Refining a nanobody against a bacterial phosphoesterase

The starting design is a nanobody of 113 residues that sits against a mostly helical patch of a bacterial phosphoesterase, using all three CDR loops and a little framework. Every structure and outcome described here is computed, and nothing has been measured.

Target sequence: MTRLFITADIHGSLNTWMTIKGLMKPADCLVIAGDLFDTRYGNYSHTDFQPEFIKEDIQKLSQKVYYVYGNCDVPSFFPGYGSTLGFTTLGKNIFLHHGHGTPPIPENTDVIISGHTHCCCLEKKGAQVFMNPGSLTNPRNNVYTYGIIDKFKAEIWDLKTGRSLGAMDL

Starting nanobody: QVQLVESGGGLVQPGRSLRLSCAASGYTGRIVYAAWYRQAPGKQRELVASIISNGDTFYADSVKGRFTISRDNGKNTVYLQMNSLKPEDTAVYYCNVLVPGYWGQGTQVTVSS

Here is the predicted structure of the unmutated complex.
């Protein structure tokens, strides 16, 4: 069964990147709502900061990757992407952006995915579902989370407890 | 609560081998990530090696080809096989699981002639 594995704000952390790969299933698609690398502000003296390794490794994934730049990413480091992305999967129209701007949301969007705040959020406004997966690297609320979207629901998972924090029907 | 116990450290001569073990207890979720870090006196803790549940690994350049991280099929124990040890490998070695990590007390490795 195809799932979307939703994350954001990795900021070049090898520990986080390897954790994400361990959580993913073979049939998952990976969705990254910006600030994957953070080569703009990242601290190269930290041995966990490995943006070059992550760049090479993500290109070897067999899973489909949906990615947009965040405000801490330098596009020339990993070119070929944009600040927003619209796509259709699981019978839903999905709009992906980082959240540091206010891009127009396309007509008939069912799910809006963003990051930037490092705090997870899952809410429904009218017919639209808004998800921020939070951060597995540096959450502002000290809750380490990721998102899962399948055919039936959008869900936020807590890494430390291994439990769902909440779900929305799609 | 998660408890990590490192073992297998000791005093060895250059060129010899040691095998470190890290046993994890008290966690009921699936451990999908494990790593070894080390800290030499006066230095920052540095990543040595990591492994995820599908077997993928990472090694620091200073240990590539000499060290091997592994885990047993029961998934409660992580190992670091350290071959061709050098004096610069002298450090306290820590295992780490999950992000943000749970840490053990460390095990001392001393490599000297």
């Amino acid at each position: 069964m195809t799932r979307l594995f939703i994350t954001a704000d990795i900021h070049g952390s090898l520990n986080t990147w390897m954790t994400i790969k361990g959580l993913m299933k073979p049939a998952d698609c990976l969705v990254i709502a910006g600030d994957l690398f953070d080569t703009r502000y990242g601290n190269y003296s930290h041995t966990d900061f490995q943006p070059e390794f992550i760049k090479e490794d993500i290109q070897k994934l067999s899973q489909k990757v949906y990615y947009v730049y965040g405000n801490c990413d330098v596009p020339s480091f990993f070119p070929g992407y944009g600040s927003t992305l619209g796509f259709t999967t699981l019978g839903k129209n999905i709009f992906l952006h980082h959240g540091h701007g206010t891009p127009p949301i396309p007509e008939n969007t069912d799910v809006i995915i963003s990051g930037h705040t490092h705090c997870c959020c899952l809410e429904k406004k009218g017919a639209q579902v808004f998800m921020n997966p939070g951060s597995l690297t540096n959450p502002r609320n000290n809750v380490y989370t990721y998102g899962i979207i399948d055919k039936f629901k959008a869900e936020i998972w807590d890494l430390k407890t291994g439990r769902s924090l909440g779900a929305m029907d799609l | 609560q998660v408890q990590l116990v490192e073992s297998g450290g000791g005093l060895v001569q250059p060129g010899r081998s040691l095998r470190l073990s890290c046993a994890a207890s008290g966690y009921t979720g699936r451990i999908v990530y494990a790593a070894w870090y080390r800290q030499a006196p006066g230095k920052q803790r540095e990543l040595v090696a990591s492994i995820i549940s599908n077997g993928d690994t990472f090694y620091a350049d200073s240990v590539k080809g000499r060290f091997t991280i592994s885990r047993d099929n029961g998934k409660n124990t992580v190992y670091l096989q350290m071959n061709s040890l050098k004096p610069e490998d002298t450090a306290v070695y820590y295992c780490n699981v999950l992000v943000p990590g749970y840490w053990g007390q460390g095990t001392q490795v001393t490599v000297s002639s």

Residues are numbered sequentially along each chain, not by an antibody scheme. In CDR1, V32 rests on target G22 and L23, while Y33 hydrogen-bonds to target N15 and lies against M18. In CDR2, I52, S53 and D56 gather around target K21 and G22, and F58 meets target L14, Q50 and F53. In CDR3, V99 touches target N15 and T19, and P100 reaches target Y144 and K160. Each trial mutates the template, meaning the best nanobody so far, and is compared with it.

Trial 1 makes D56P in CDR2, and the variant is predicted to bind worse than the template. D56 forms a salt bridge with target K21, whereas the variant cannot be placed reliably. Proline removes the charge and restricts the backbone, and either could be responsible.

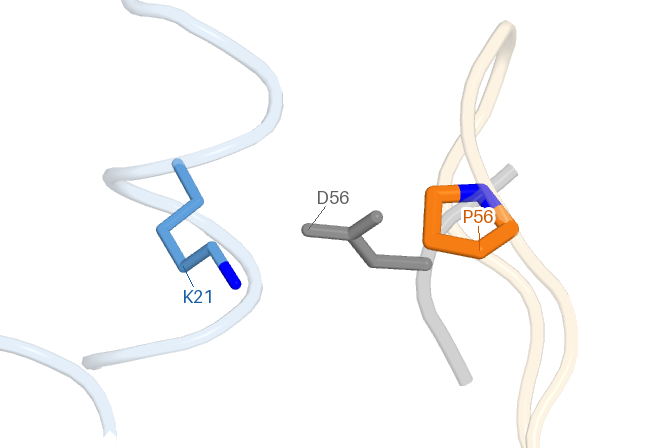
D56P beside target K21, with the old side chain in gray, the new one in orange and target residues in blue. Here and below, any dashes link polar atoms that lie close in one sampled model; the discussion ignores those that don't recur across predictions.

Trial 2 makes Y33D, and the modelled complex is less stable. The tyrosine's hydrogen bond to target N15 and its packing on M18 give way to an uncertain binding position. Aspartate may be too short, or too costly to bury with its charge.

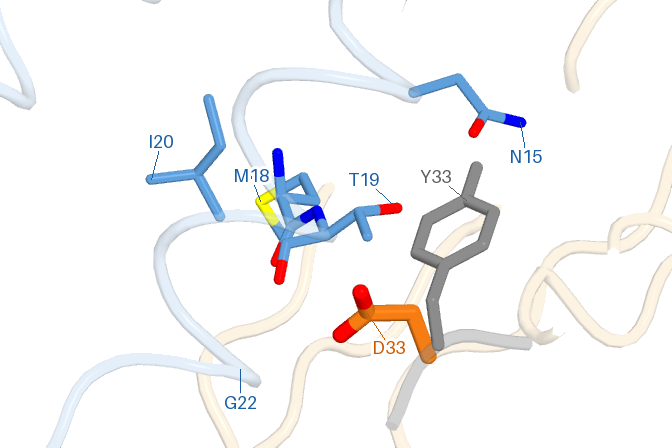
Y33D, overlaid on the template's pose, near target N15, M18 and T19.

Trial 3 combines Y33Q and V99L, and predicted binding is far better than the template's. Q33 still meets target N15 and M18 and adds a hydrogen bond to T19, a role suited to its long, neutral amide. L99 keeps valine's contacts with target N15 and T19 and extends to T16. Binder S50 also settles against target M18, while P100 leaves target K160. The credit cannot be divided between the mutations, and both enter the template.

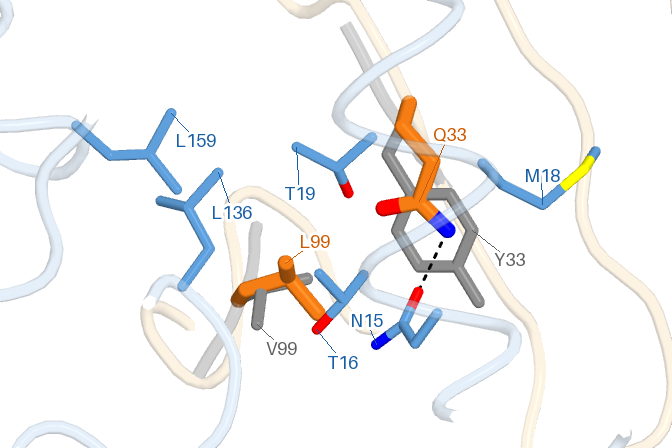
Y33Q and V99L with target N15, T16, M18 and T19.

Trial 4 pairs L99Y with P100I, and this variant looks like a far worse binder in the prediction. L99 lies along target N15, T16 and T19, and P100 against target Y144, but the variant finds no dependable arrangement. Tyrosine may crowd the helix, or CDR3 may need proline's rigidity.

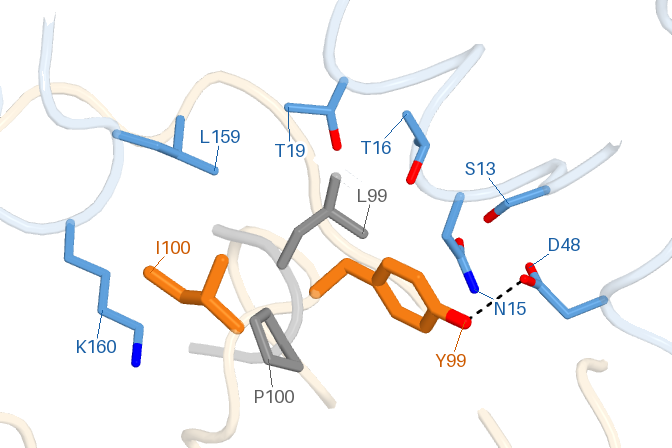
L99Y and P100I among target N15, T16, T19 and K160.

Trial 5 makes S50N in CDR2, and the computed complex is far less stable. The small serine fits against target M18; with asparagine, the nanobody's placement becomes doubtful. There is probably little room for a larger polar group beside this methionine.

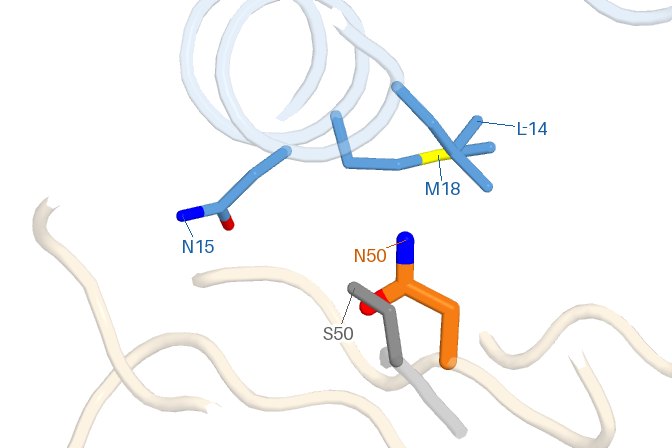
S50N near target L14, N15 and M18.

Trial 6 makes P100M, and binding is expected to be far worse. Proline rests on target Y144, whereas methionine only grazes target K160, and binder N96 loses a hydrogen bond to target N15. A flexible chain apparently cannot replace a ring that also constrains the loop.

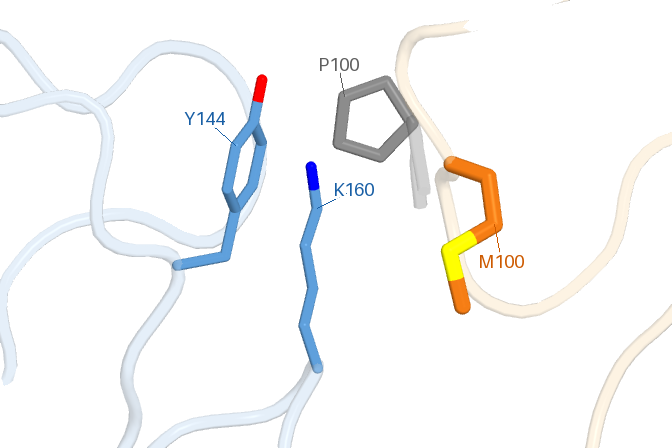
P100M with target Y144 and K160.

Trial 7 combines Q33Y and F58Y, giving a worse predicted binder. Y33 touches target N15, M18 and T19 but lacks glutamine's hydrogen bond to T19. Y58 stays on target L14 and F53 but leaves Q50. Binder S53 gains a hydrogen bond to the backbone of target G22, while binder S50 and N96 lose contacts. The result fits a preference for Q33, although F58Y could also explain it.

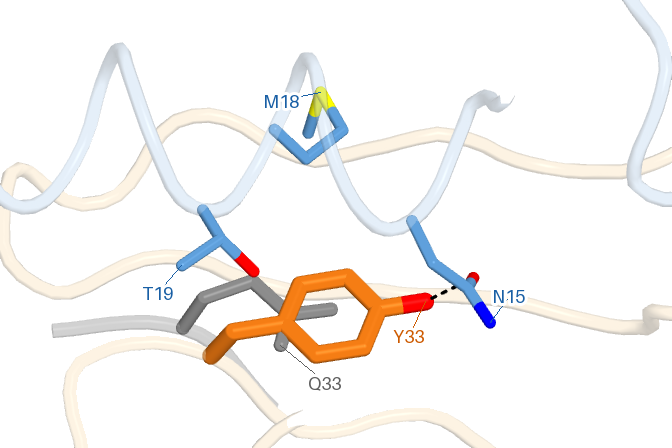
Q33Y with target N15, M18 and T19.

Trial 8 pairs T57F with L99S, and the modelled complex is far less stable. In the template, T57 just brushes target M18 and F53, and L99 covers target N15, T16 and T19. The variant has no trustworthy pose, perhaps because phenylalanine is too bulky or because serine gives up leucine's nonpolar surface.

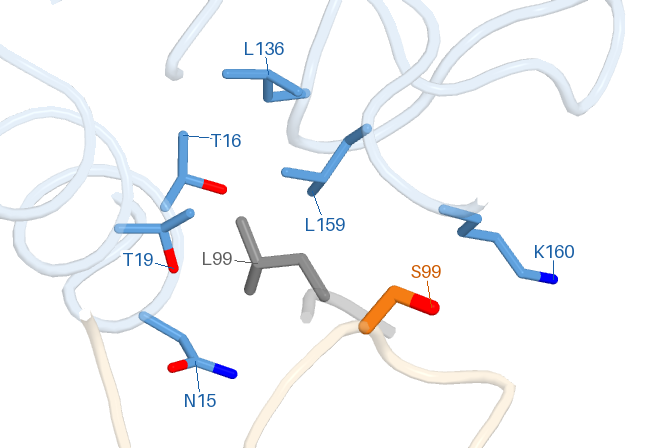
L99S, overlaid on the template's pose, near target N15, T16 and T19.

Trial 9 makes L99P, and predicted binding is better than the template's. The side chain leaves target N15, T16 and T19 for nonpolar contact with target L159. Binder R30 and S53 gain hydrogen bonds to the backbone of target G22, and V32 takes over from Q33 in packing against target T19. Framework Y37 and L47 lose hydrogen bonds to target N15 and T47, respectively. Consecutive prolines plausibly stiffen CDR3 in a shape that seats the other loops well. P99 joins Q33 in the template.

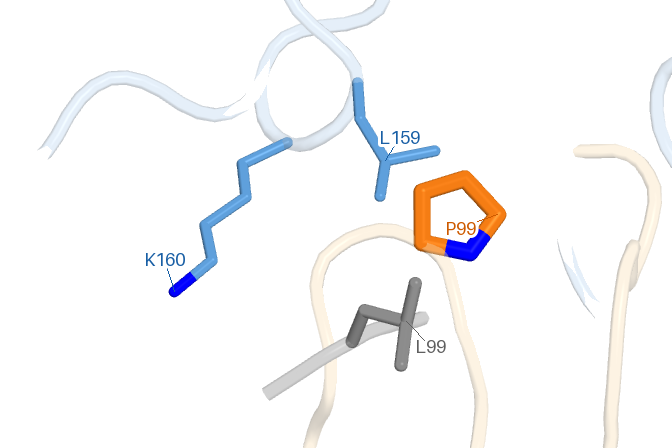
L99P near target L159 and K160, with the earlier binder overlaid on the new pose.

Trial 10 makes G101E in CDR3, and the variant is predicted to be a far worse binder. Glycine has no lasting contact, while glutamate forms a salt bridge and a backbone hydrogen bond with target K160. However, binder P100 moves from target K160 to T161, and V32 leaves target T19. The contacts do not readily explain so large a drop; the loop may need a backbone shape that glycine permits.

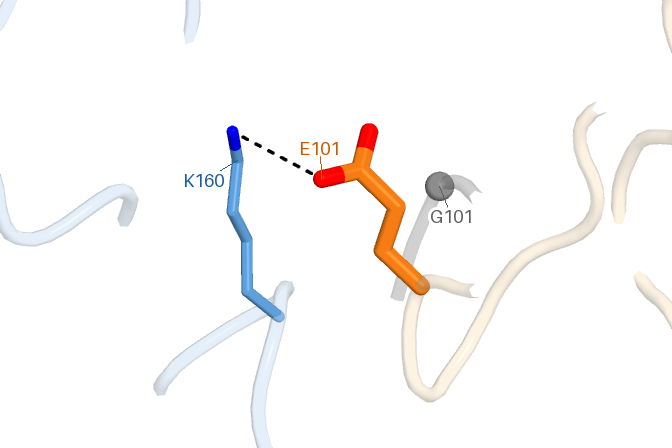
G101E beside target K160.

Trial 11 combines Q33Y and L98F, and the computed complex is far less stable. Y33 lies against target N15 and M18 without glutamine's hydrogen bonds to N15 and T19. L98 touches target L159, and the larger F98 also spreads onto target N15, T19 and Y144. The nanobody shifts, drawing its R30 and V32 from target G22 toward L159. The added aromatic contact seems not to repay what CDR1 loses.

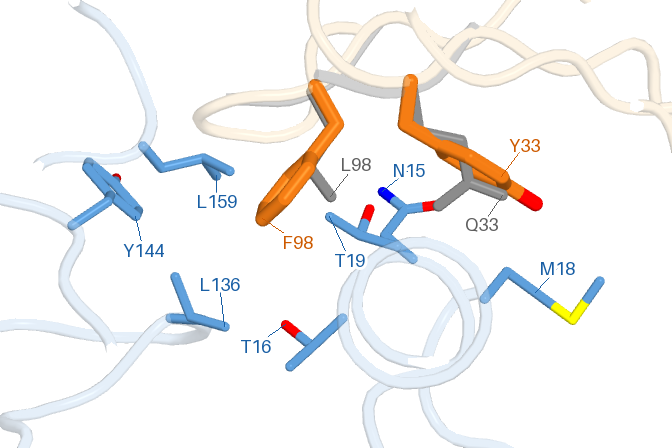
Q33Y and L98F among target N15, M18, T19, Y144 and L159, with the earlier binder overlaid on the new pose.

Trial 12 pairs F58Y with L98F, and binding is expected to be worse. Y58 holds target M18 and F53 but gives up L14 and Q50, while F98 reaches beyond target L159 to N15, T16 and T19. Again the nanobody shifts, and its R30 and V32 leave target G22. L98F is common to both shifted variants, suggesting that its bulk moves the binder, though it is never tried alone.

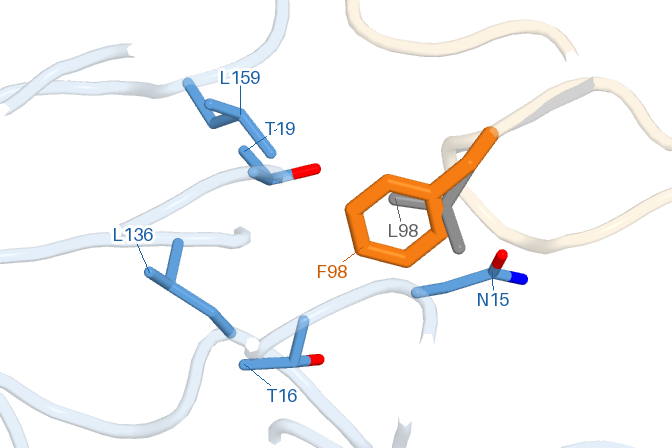
L98F near target N15, T16, T19 and L159, with the earlier binder overlaid on the new pose.

Trial 13 makes D56S, which looks like a far worse binder in the model. The salt bridge with target K21 disappears, and serine barely reaches target M18 and K21. Binder L47 regains its backbone hydrogen bond to target T47, apparently to little effect. Taken with D56P, this suggests that the negative charge matters.

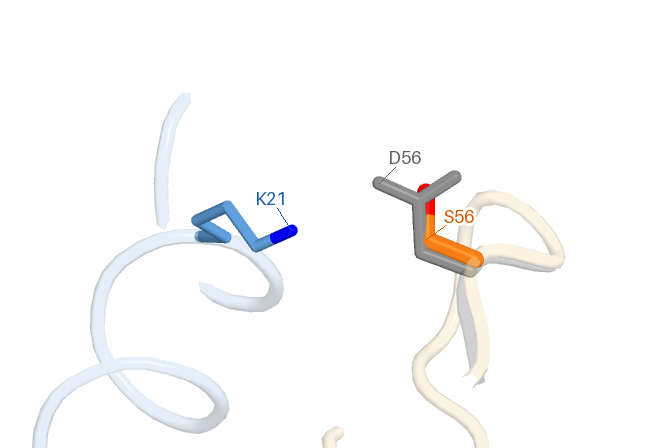
D56S beside target K21.

Trial 14 makes P100N, and the predicted complex is far less stable. Proline now leans on target K160, which asparagine only skims. Binder R30 loses its hydrogen bond to target G22, although L47 recovers its bond to target T47. Polar and nonpolar replacements both fare poorly here, pointing to proline's shape as the useful feature.

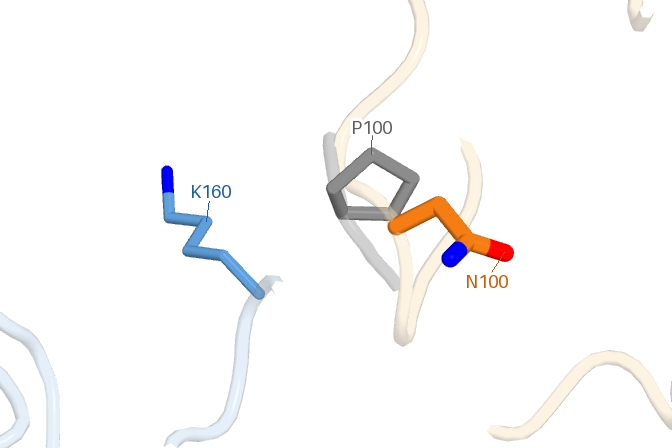
P100N beside target K160.

Trial 15 makes P99M, and computed binding is worse than the template's. The side chain moves from target L159 back to N15, and the framework hydrogen bonds seen with L99 return. Binder V32, S53 and P100 lose their contacts with target T19, G22 and K160, respectively. This partly undoes the L99P rearrangement, supporting the idea that proline positions the whole binder.

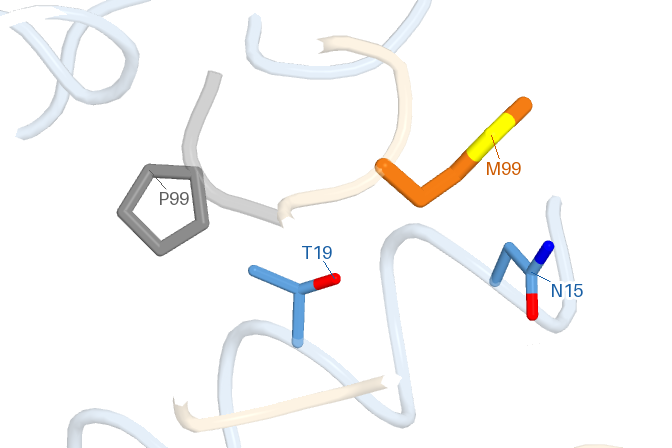
P99M near target N15 and T19, with the earlier binder overlaid on the new pose.

Trial 16 makes S50Q, and the variant is predicted to be a far worse binder. Serine now only brushes target M18, yet glutamine leaves the nanobody without a reliable position. As with S50N, crowding is a likely cause: a residue that contributes little contact may still need to be small.

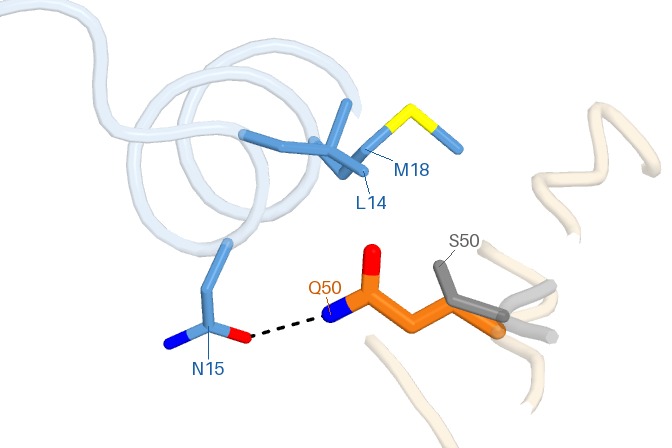
S50Q near target L14, N15 and M18.

The best design overall comes from trial 9 and differs from the start by Y33Q and V99P. It is predicted to bind far better than the starting nanobody, and its interface is modelled with confidence.

Final nanobody: QVQLVESGGGLVQPGRSLRLSCAASGYTGRIVQAAWYRQAPGKQRELVASIISNGDTFYADSVKGRFTISRDNGKNTVYLQMNSLKPEDTAVYYCNVLPPGYWGQGTQVTVSS

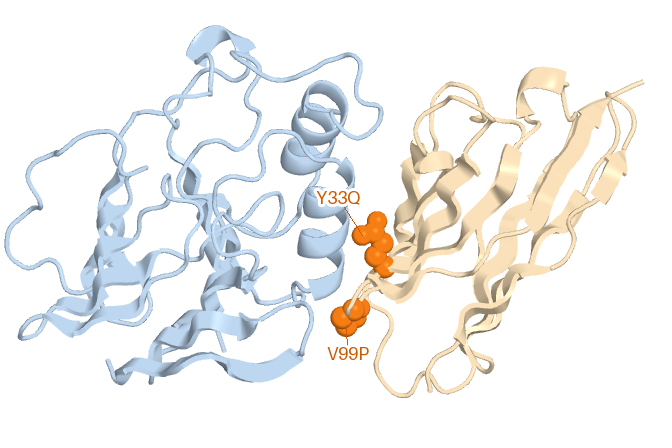
The final complex, with the target in pale blue, the binder in pale orange and the side chains that differ from the start as orange spheres.

Against this target, the predictions favor a binder that grips the helix from N15 to L23 with well-placed polar groups. Binder Q33 supplies a neutral amide for target N15 and T19, D56 supplies a negative charge for target K21, and R30 and S53 hydrogen-bond to the backbone of target G22. Nonpolar side chains complete the fit, with binder V32 and I52 on that helix, L47 on target L14, and F58 across target L14, M18, Q50 and F53. In CDR3, they favor compact L98 and P99 against target L159, P100 against target K160, and glycine at binder position 101.

The predictions argue against enlarging binder S50, removing the charge of D56, putting aspartate at position 33 or replacing either CDR3 proline. Tyrosine at binder position 58 and phenylalanine at 98 also look unpromising, though they appear only in paired mutations. An extra salt bridge or a broader aromatic contact is not favored when it unsettles the rest of the interface.